# Designing a minibinder against a Methylobacter metallophosphoesterase

The target is a metallophosphoesterase family protein from Methylobacter.

Target sequence: MKKLINRLLKAKPYPTPALADDTRVYCIGDIHGRHDLLVQLLSRIRQDSAGFSGRVIMIYLGDFIDRGPQSREVIEELMRNTQPNIEYVYLRGNHEQTMLDFLHNDTVGLAWFTYGGQATLASYNAIGDKEMPNQREDFIAIQRQLLKKLPHAHYQFLKSTSFSYSIGSYFFVHAGIDPDCPLSRQKPDDLLWIRSEFTGSTKPFEKIIVHGHTITDEPELLPNRIGIDTGAYASGILTCLVLQADQQRLIQTRPE

Starting binder sequence: MFKLRYFVQYLKENGVKNVDKEEEEAFKLFKKYFKLYYDNYKKKSEEELYKEFLKIKKKIKNF

Predicted structure:
């Protein structure tokens, strides 16, 4: 009895890729204001899903805004480009959390502005009078402009985003997980911000973790995690992971 | 209200990868960040500011 129990506890297998046969997931990595890439990718996804009559789920991993030039247009596209027979999941990235925090706390402004938030502010015409804000009053003024110019529907969309989503053998999150905590006890800060503590882990998790946030030149398909942030804002390559049954494949934008 | 996460992000965007190895640059950025938002930091001596910086530095894990 003890030897059998010790064998069962000695090694944990990696999760087996699995979804219901009639279910297909399309999971999109960090967009960062590249509306042009999003439109191209959605067109490729529509072509790929033609003729599939099962359940389709679209999952966006967060980081819709900042860096790229068209953050407002990305949010509009995500809200409007929907079909009634498709399920949509919008996860929150650390950049959306930063914007939401700035709306209530001007002291977030310097960090957000230099972390790519200037591009989002520009897309909403919420730039202050100074090209280089350098006083607290400058960020308070920017905050007031953003509150005035951010459509209520956009604010509600951002607030409605989720921190994670689970289906089959997959757990979807913006950044990753704390490898030392069960999925049920993960802290929102880790789900939004974790990096090397998670990506450096070879541990089998309860599920295969699908994530963005940490940029790699190529998508990473590993036994415990799948990373699909290919740095679209700079590389021009926006990546979609396609999951069905036990299969994992990719659709990517192409350079022009 | 101060959130450590956003100061850590500010450091990263300004090129600080390790606050222990790049302490002098991190302290320059600390002074710029905190003097911008907190009037009581504008009146502190360099020595007092460094003591406050060390308290915050202890909370920062390597990134």

All structures and effects on binding described here are computed, and none has been measured.

## The binder's first and second helices

In the starting binder, Tyr6 lies against target Thr98, Asp101, Val108 and Trp193 and hydrogen-bonds to Asp101, while Gln9 touches target Tyr115 and Trp193. What is the predicted impact of Y6H/Q9Y on binding strength?

Prediction: Binding strength decreases sharply, and the starting design remains the running best. No reliable bound structure emerges. Histidine may fill the Tyr6 site poorly, or tyrosine may crowd position 9, but the two effects cannot be separated.

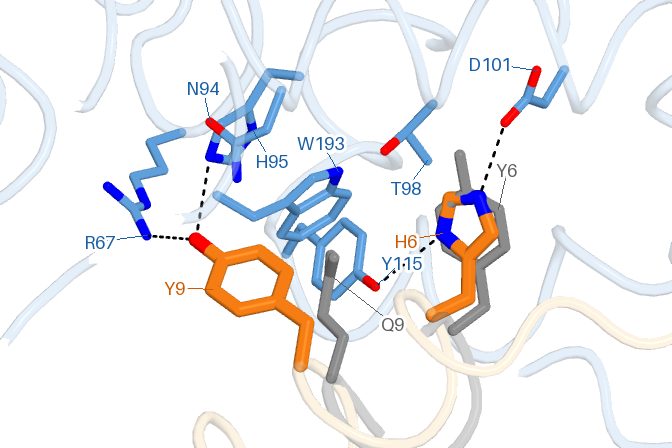
Y6H/Q9Y is shown near target Asp101, Tyr115 and Trp193, with old side chains gray, new ones orange and target residues blue. In every panel, a dashed line is a polar contact in that particular model; the text goes by what most predictions agree on, which may be fewer bonds.

Binder Tyr10 touches target Leu110 and Ala111. Binder Tyr37 rests against target Thr107, Leu110, Arg136 and Phe139, hydrogen-bonding to the Leu110 backbone and, through its own backbone, to Arg136. Is Y10M/Y37S expected to be an upgrade or a downgrade?

Prediction: A large downgrade. The mutant cannot be placed on the target with confidence. Removing both rings probably leaves much of target Leu110 uncovered.

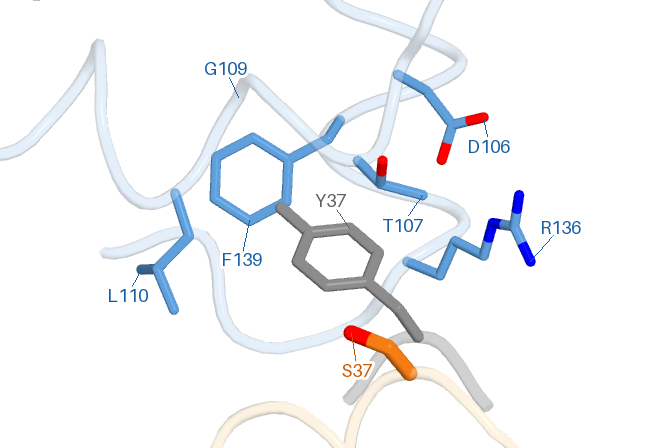
Y37S is overlaid on the earlier design's pose, beside target Thr107, Leu110 and Phe139.

Binder Arg5 forms a salt bridge with target Asp189 and leans on Trp193, while binder Leu36 touches target Leu110, Gln135 and Phe139. With R5M/L36D, would the modelled complex be more or less stable?

Prediction: Far less stable, with no dependable binding arrangement. Methionine cannot form the salt bridge, and aspartate brings a charge to a largely nonpolar patch. Either could be responsible.

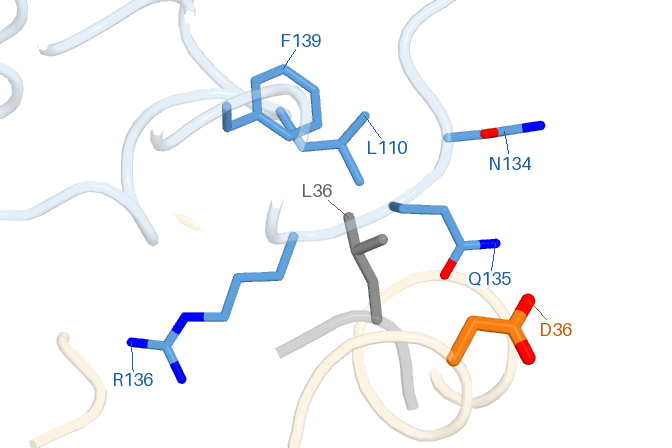
L36D is laid onto the earlier design's pose, near target Leu110, Gln135 and Phe139.

R5K puts lysine in place of the binder arginine that meets target Asp189 and Trp193. Does it leave predicted binding unchanged?

Prediction: No, binding goes down, and the mutant's placement is uncertain. Positive charge alone seems insufficient. Arginine's longer reach and flat guanidinium group may let it pair with the carboxylate while lying against the tryptophan.

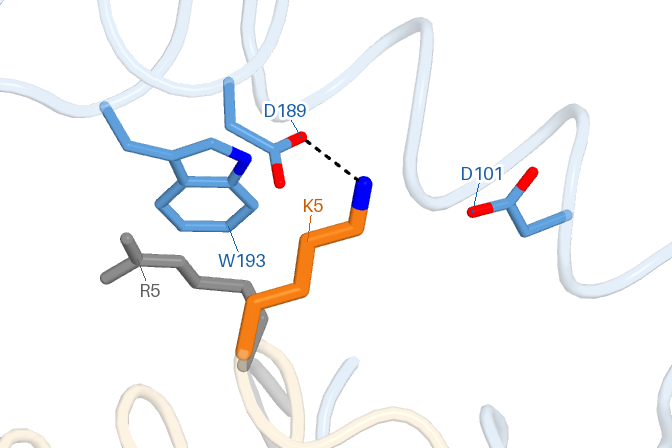
R5K is shown with target Asp101, Asp189 and Trp193.

L36W puts an indole ring where the binder's leucine meets target Leu110, Gln135 and Phe139. Is this mutant expected to bind more strongly or more weakly than the running best?

Prediction: Much more weakly. There is no trustworthy structure to inspect, but tryptophan is plausibly too bulky here, despite being hydrophobic.

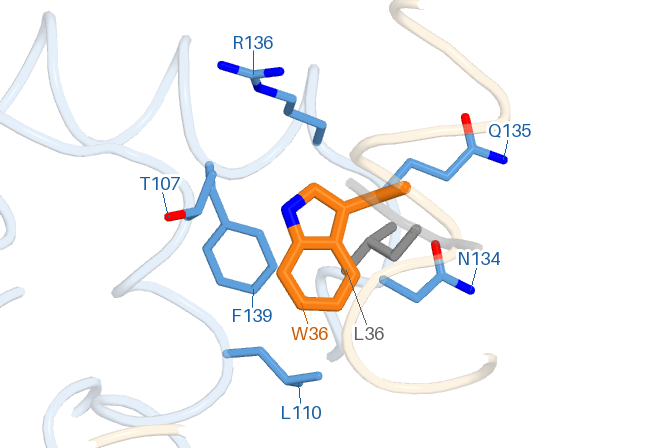
L36W is shown among target Leu110, Asn134, Gln135 and Phe139.

Binder Met1 makes backbone hydrogen bonds to target Asn105 and Thr107, and binder Tyr6 sits among target Thr98, Val108 and Trp193, hydrogen-bonded to Asp101. How does M1H/Y6N affect computed binding strength?

Prediction: Binding strength falls steeply, and no convincing complex forms. Histidine could in principle keep the backbone bonds, so losing the Tyr6 ring is the likelier cause, although this pair does not isolate it.

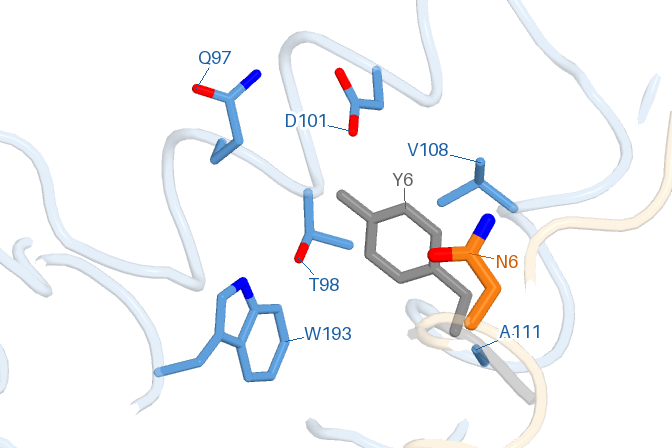
Y6N is overlaid on the earlier design's pose, near target Thr98, Asp101, Val108 and Trp193.

## The surface around target Leu110

Y37N replaces the binder tyrosine that contacts target Thr107, Leu110, Arg136 and Phe139 with an amide. For predicted binding, is it an upgrade or a downgrade?

Prediction: A large downgrade, leaving the binder without a well-defined position. Asparagine is probably too short to reach the surface that the ring covers.

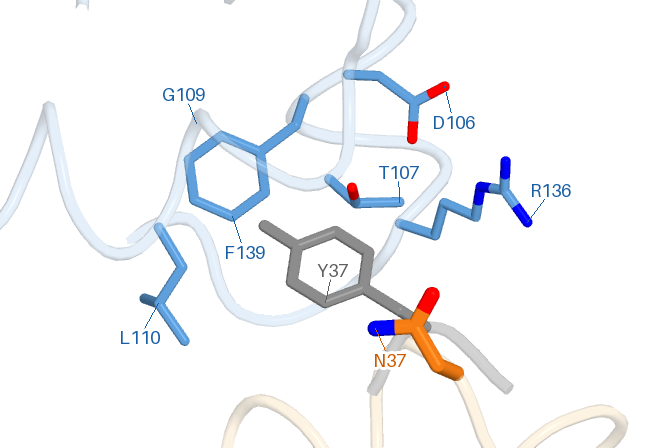
Y37N is shown with target Thr107, Leu110, Arg136 and Phe139.

Y37Q replaces the same tyrosine, again at its contact with target Thr107, Leu110, Arg136 and Phe139. Would the modelled complex be more or less stable?

Prediction: More stable, and Y37Q is carried into the running best. Gln37 still touches target Thr107 and Leu110 and keeps the backbone hydrogen bond to Arg136, while binder Tyr38 now settles against Thr107. Binder Met1 and Tyr33 lose their hydrogen bonds to Thr107, and binder positions 36 and 37 both lose contact with target Phe139. Glutamine is one methylene longer than asparagine, which may provide enough reach while leaving room for Tyr38.

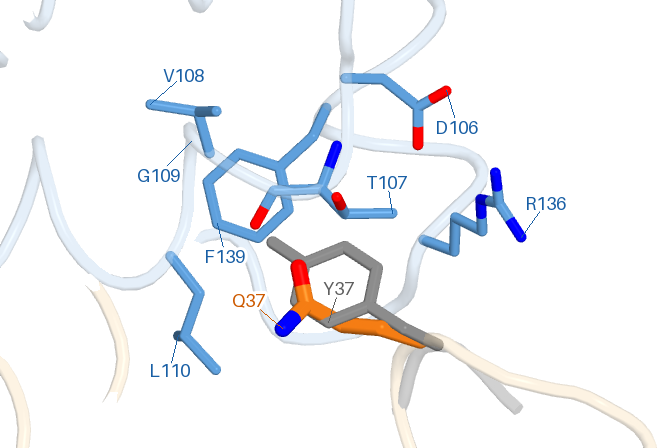
Y37Q is shown beside target Thr107, Leu110, Arg136 and Phe139.

In the running best, binder Gln9 touches target Tyr115 and Trp193, and binder Leu36 now rests on target Asn134. Does Q9E/L36I leave computed binding unchanged?

Prediction: No, binding goes up, and both changes join Y37Q in the running best. Glu9 keeps only the Trp193 contact. Ile36 touches target Leu110, Asn134 and Gln135 and forms a backbone-to-backbone hydrogen bond with Arg136, while binder Gln37 loses its bond to that residue. Isoleucine's branching may seat this end of the helix better, but neither change can be credited alone.

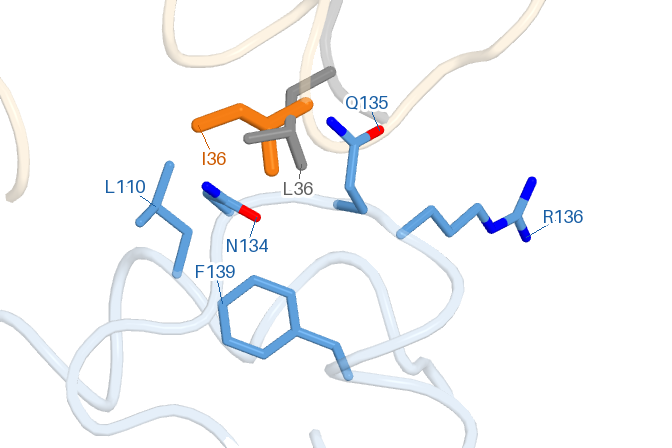
L36I is shown with target Leu110, Asn134, Gln135 and Arg136.

Y10F removes the hydroxyl from binder Tyr10, which now lies on target Leu110 and Thr114. Is the mutant predicted to be a stronger or a weaker binder than the running best?

Prediction: Neither; it binds about equally well, and Tyr10 stays. Phenylalanine touches the same target residues, suggesting that the ring does the work here.

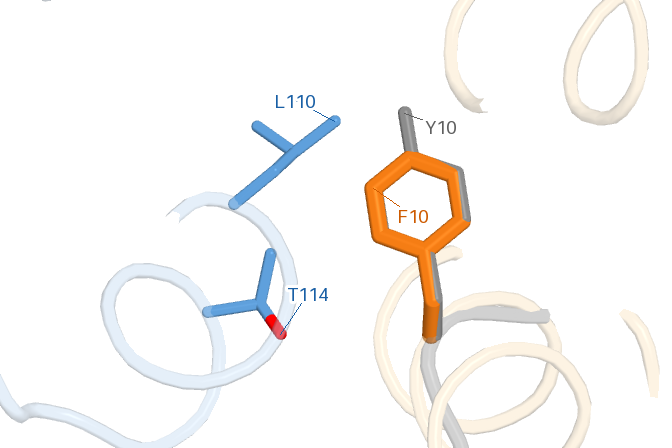
Y10F is shown against target Leu110 and Thr114.

## The binder's N-terminal loop and helical face

R5M, this time alone, replaces the binder arginine that pairs with target Asp189 and rests on Trp193. Would the computed complex be more or less stable?

Prediction: Far less stable, with no reliable bound structure. Methionine is long but uncharged. Together with the milder loss for lysine in the starting design, this suggests that the salt bridge is important.

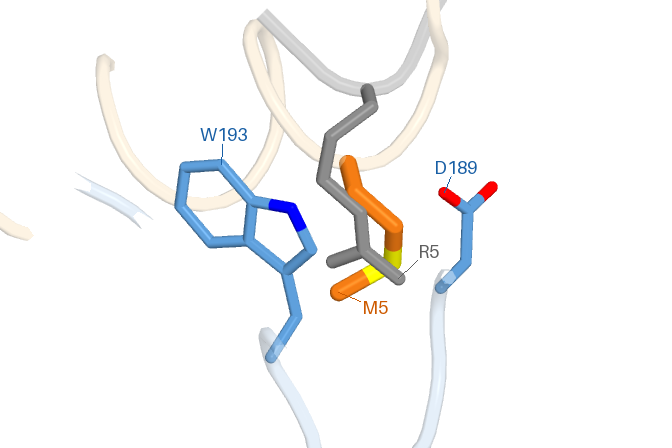
R5M is shown with target Asp189 and Trp193.

Binder Tyr10 covers target Leu110 and Thr114, while binder Asn14 only grazes Thr114. What does Y10F/N14L do to predicted binding strength?

Prediction: Binding strength decreases greatly. Phe10 keeps its contacts and Leu14 presses on Thr114, but the interface shifts elsewhere. Binder Tyr6 gains a backbone hydrogen bond to target Tyr115, binder Glu13 pairs with target Arg67, and binder Lys32 replaces Tyr33 against target Leu110. Binder Met1 loses its bond to target Asn105, and Tyr6 leaves target Ala111. Since Y10F alone is neutral, N14L is the likely cause, perhaps by nudging the helix out of position.

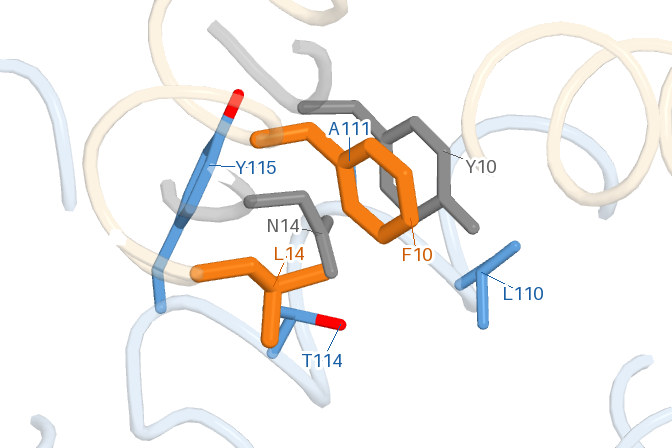
Y10F/N14L is shown near target Leu110, Ala111, Thr114 and Tyr115.

Binder Arg5 engages target Asp189 and Trp193, and binder Gln37 touches target Thr107 and Leu110. Is R5I/Q37S a predicted upgrade or downgrade?

Prediction: A large downgrade, and the bound arrangement is unresolved. Isoleucine cannot make the salt bridge, and serine probably lacks glutamine's reach. Both may contribute.

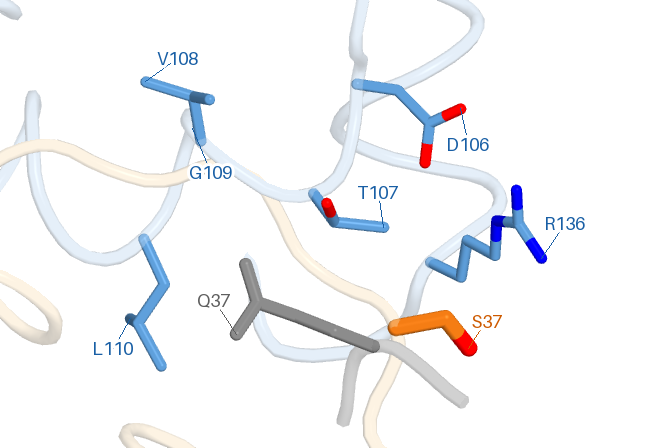
Q37S is laid onto the earlier design's pose, near target Thr107, Leu110 and Arg136.

Lys3, in the binder's N-terminal loop, forms a salt bridge with target Asp101. With K3N, would the modelled complex be more or less stable?

Prediction: Less stable. Asn3 makes no lasting contact with the target, so the lost charge pair is the likely cost.

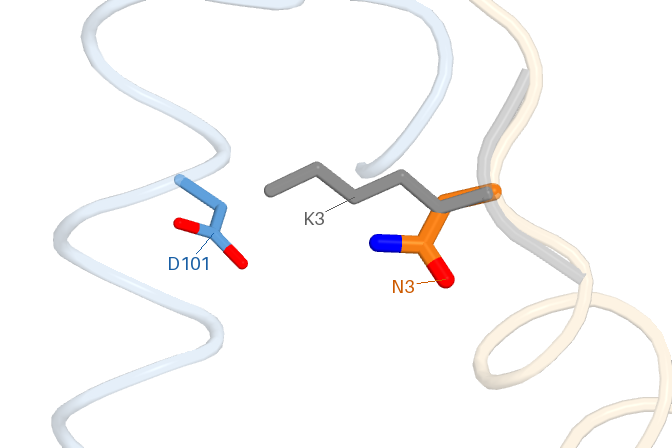
K3N is shown with target Asp101.

Binder Tyr6 sits among target Thr98, Asp101, Val108, Ala111 and Trp193, hydrogen-bonded to Asp101. Does Y6V leave predicted binding unchanged?

Prediction: No, binding drops a long way. Of those neighbours Val6 keeps only Trp193, and it adds a backbone hydrogen bond to target Tyr115. Binder Arg5 and Glu9 gain salt bridges to target Asp190 and Arg195, respectively, and binder Tyr10 reaches target Ala111. These gains apparently cannot make up for vacating the tyrosine's site.

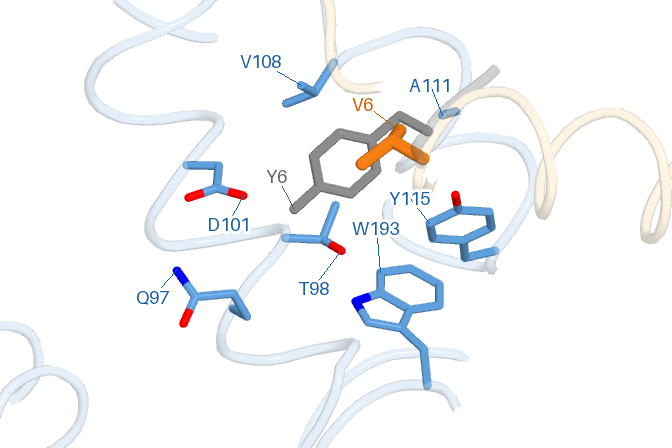
Y6V is shown among target Asp101, Val108, Tyr115 and Trp193.

Binder Tyr6 hydrogen-bonds to target Asp101 from its site beside Trp193, and binder Tyr38 both touches and hydrogen-bonds to target Thr107. Is Y6F/Y38F expected to give a stronger or a weaker binder than the running best?

Prediction: A much weaker one. Both rings keep their neighbours, but the hydrogen bonds vanish. At least one of these hydroxyls therefore seems important, though the pair does not reveal which.

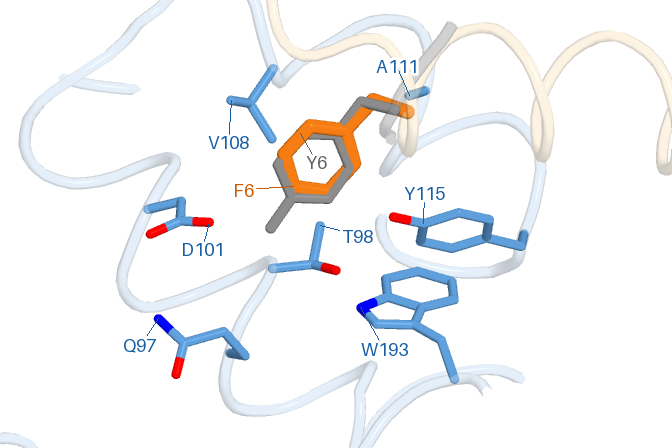
Y6F is shown with target Thr98, Asp101, Val108 and Trp193.

Binder Tyr6 spans target Thr98, Asp101, Val108, Ala111 and Trp193, and binder Glu9 also touches Trp193. What is the impact of Y6N/E9I on computed binding strength?

Prediction: Binding strength decreases sharply, with no credible placement on the target. Asparagine probably cannot fill the ring's space, and every mutant lacking Tyr6 fares poorly. The separate effect of E9I is unknown.

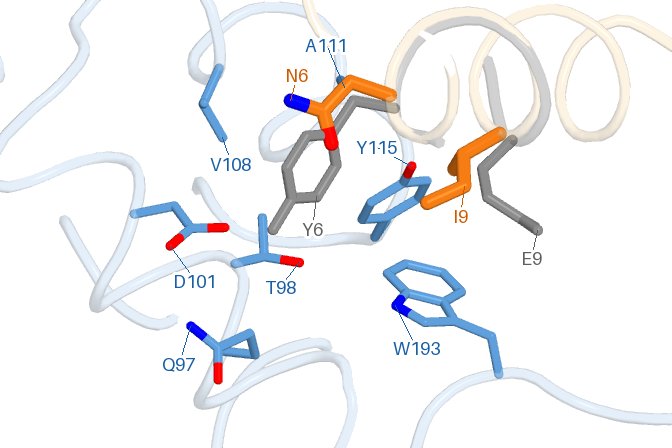
Y6N/E9I is overlaid on the earlier design's pose, near target Asp101, Tyr115 and Trp193.

Binder Tyr10 lies on target Leu110 and Thr114, and binder Gln37 on target Thr107 and Leu110. For modelled binding, is Y10H/Q37N an upgrade or a downgrade?

Prediction: A large downgrade, with a structure too uncertain to interpret. Asparagine may again be too short at position 37, and the smaller, more polar histidine may cover Leu110 poorly.

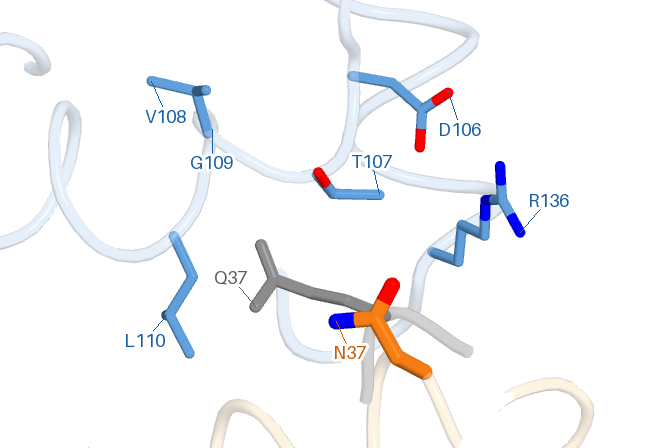
Q37N is shown beside target Thr107, Leu110 and Arg136.

## The whole interface

The best design overall carries Q9E/L36I/Y37Q. It is predicted to bind far better than the starting design, and its interface is modelled with confidence.

Final binder sequence: MFKLRYFVEYLKENGVKNVDKEEEEAFKLFKKYFKIQYDNYKKKSEEELYKEFLKIKKKIKNF

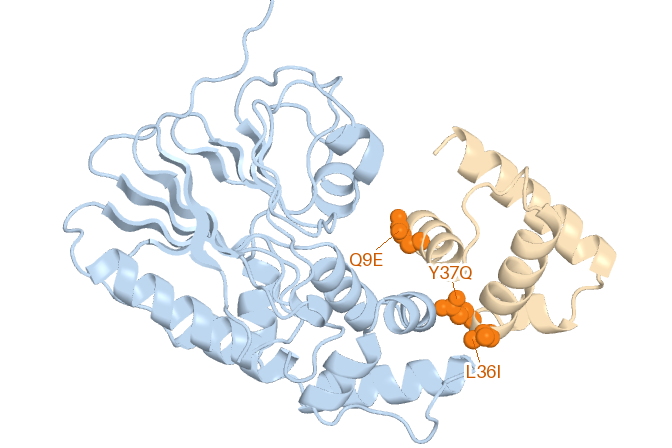
The final complex is shown with the target pale blue, the binder pale orange and the side chains of Q9E/L36I/Y37Q as orange spheres.

Near the binder's N terminus, the predictions favor tyrosine at position 6, with its ring among target Thr98, Val108, Ala111 and Trp193 and its hydroxyl bonded to Asp101. They also favor arginine at position 5 for target Asp189 and Trp193, and lysine at position 3 for target Asp101. At binder position 10, either tyrosine or phenylalanine serves to cover target Leu110 and Thr114.

At the end of the binder's second helix, they favor a medium-sized aliphatic residue at position 36, with isoleucine doing best in a pairing with Glu9. Position 37 appears to need enough length to reach target Thr107 and Leu110, and glutamine is preferred to tyrosine. Binder Tyr38 adds contact and a hydrogen bond to Thr107.

The predictions argue against replacing binder Lys3, Arg5 or Tyr6, putting tryptophan at 36, shortening residue 37, or removing the hydroxyls of Tyr6 and Tyr38 together. Aspartate at 36 and leucine at 14 are also suspect, although each appears only alongside another change.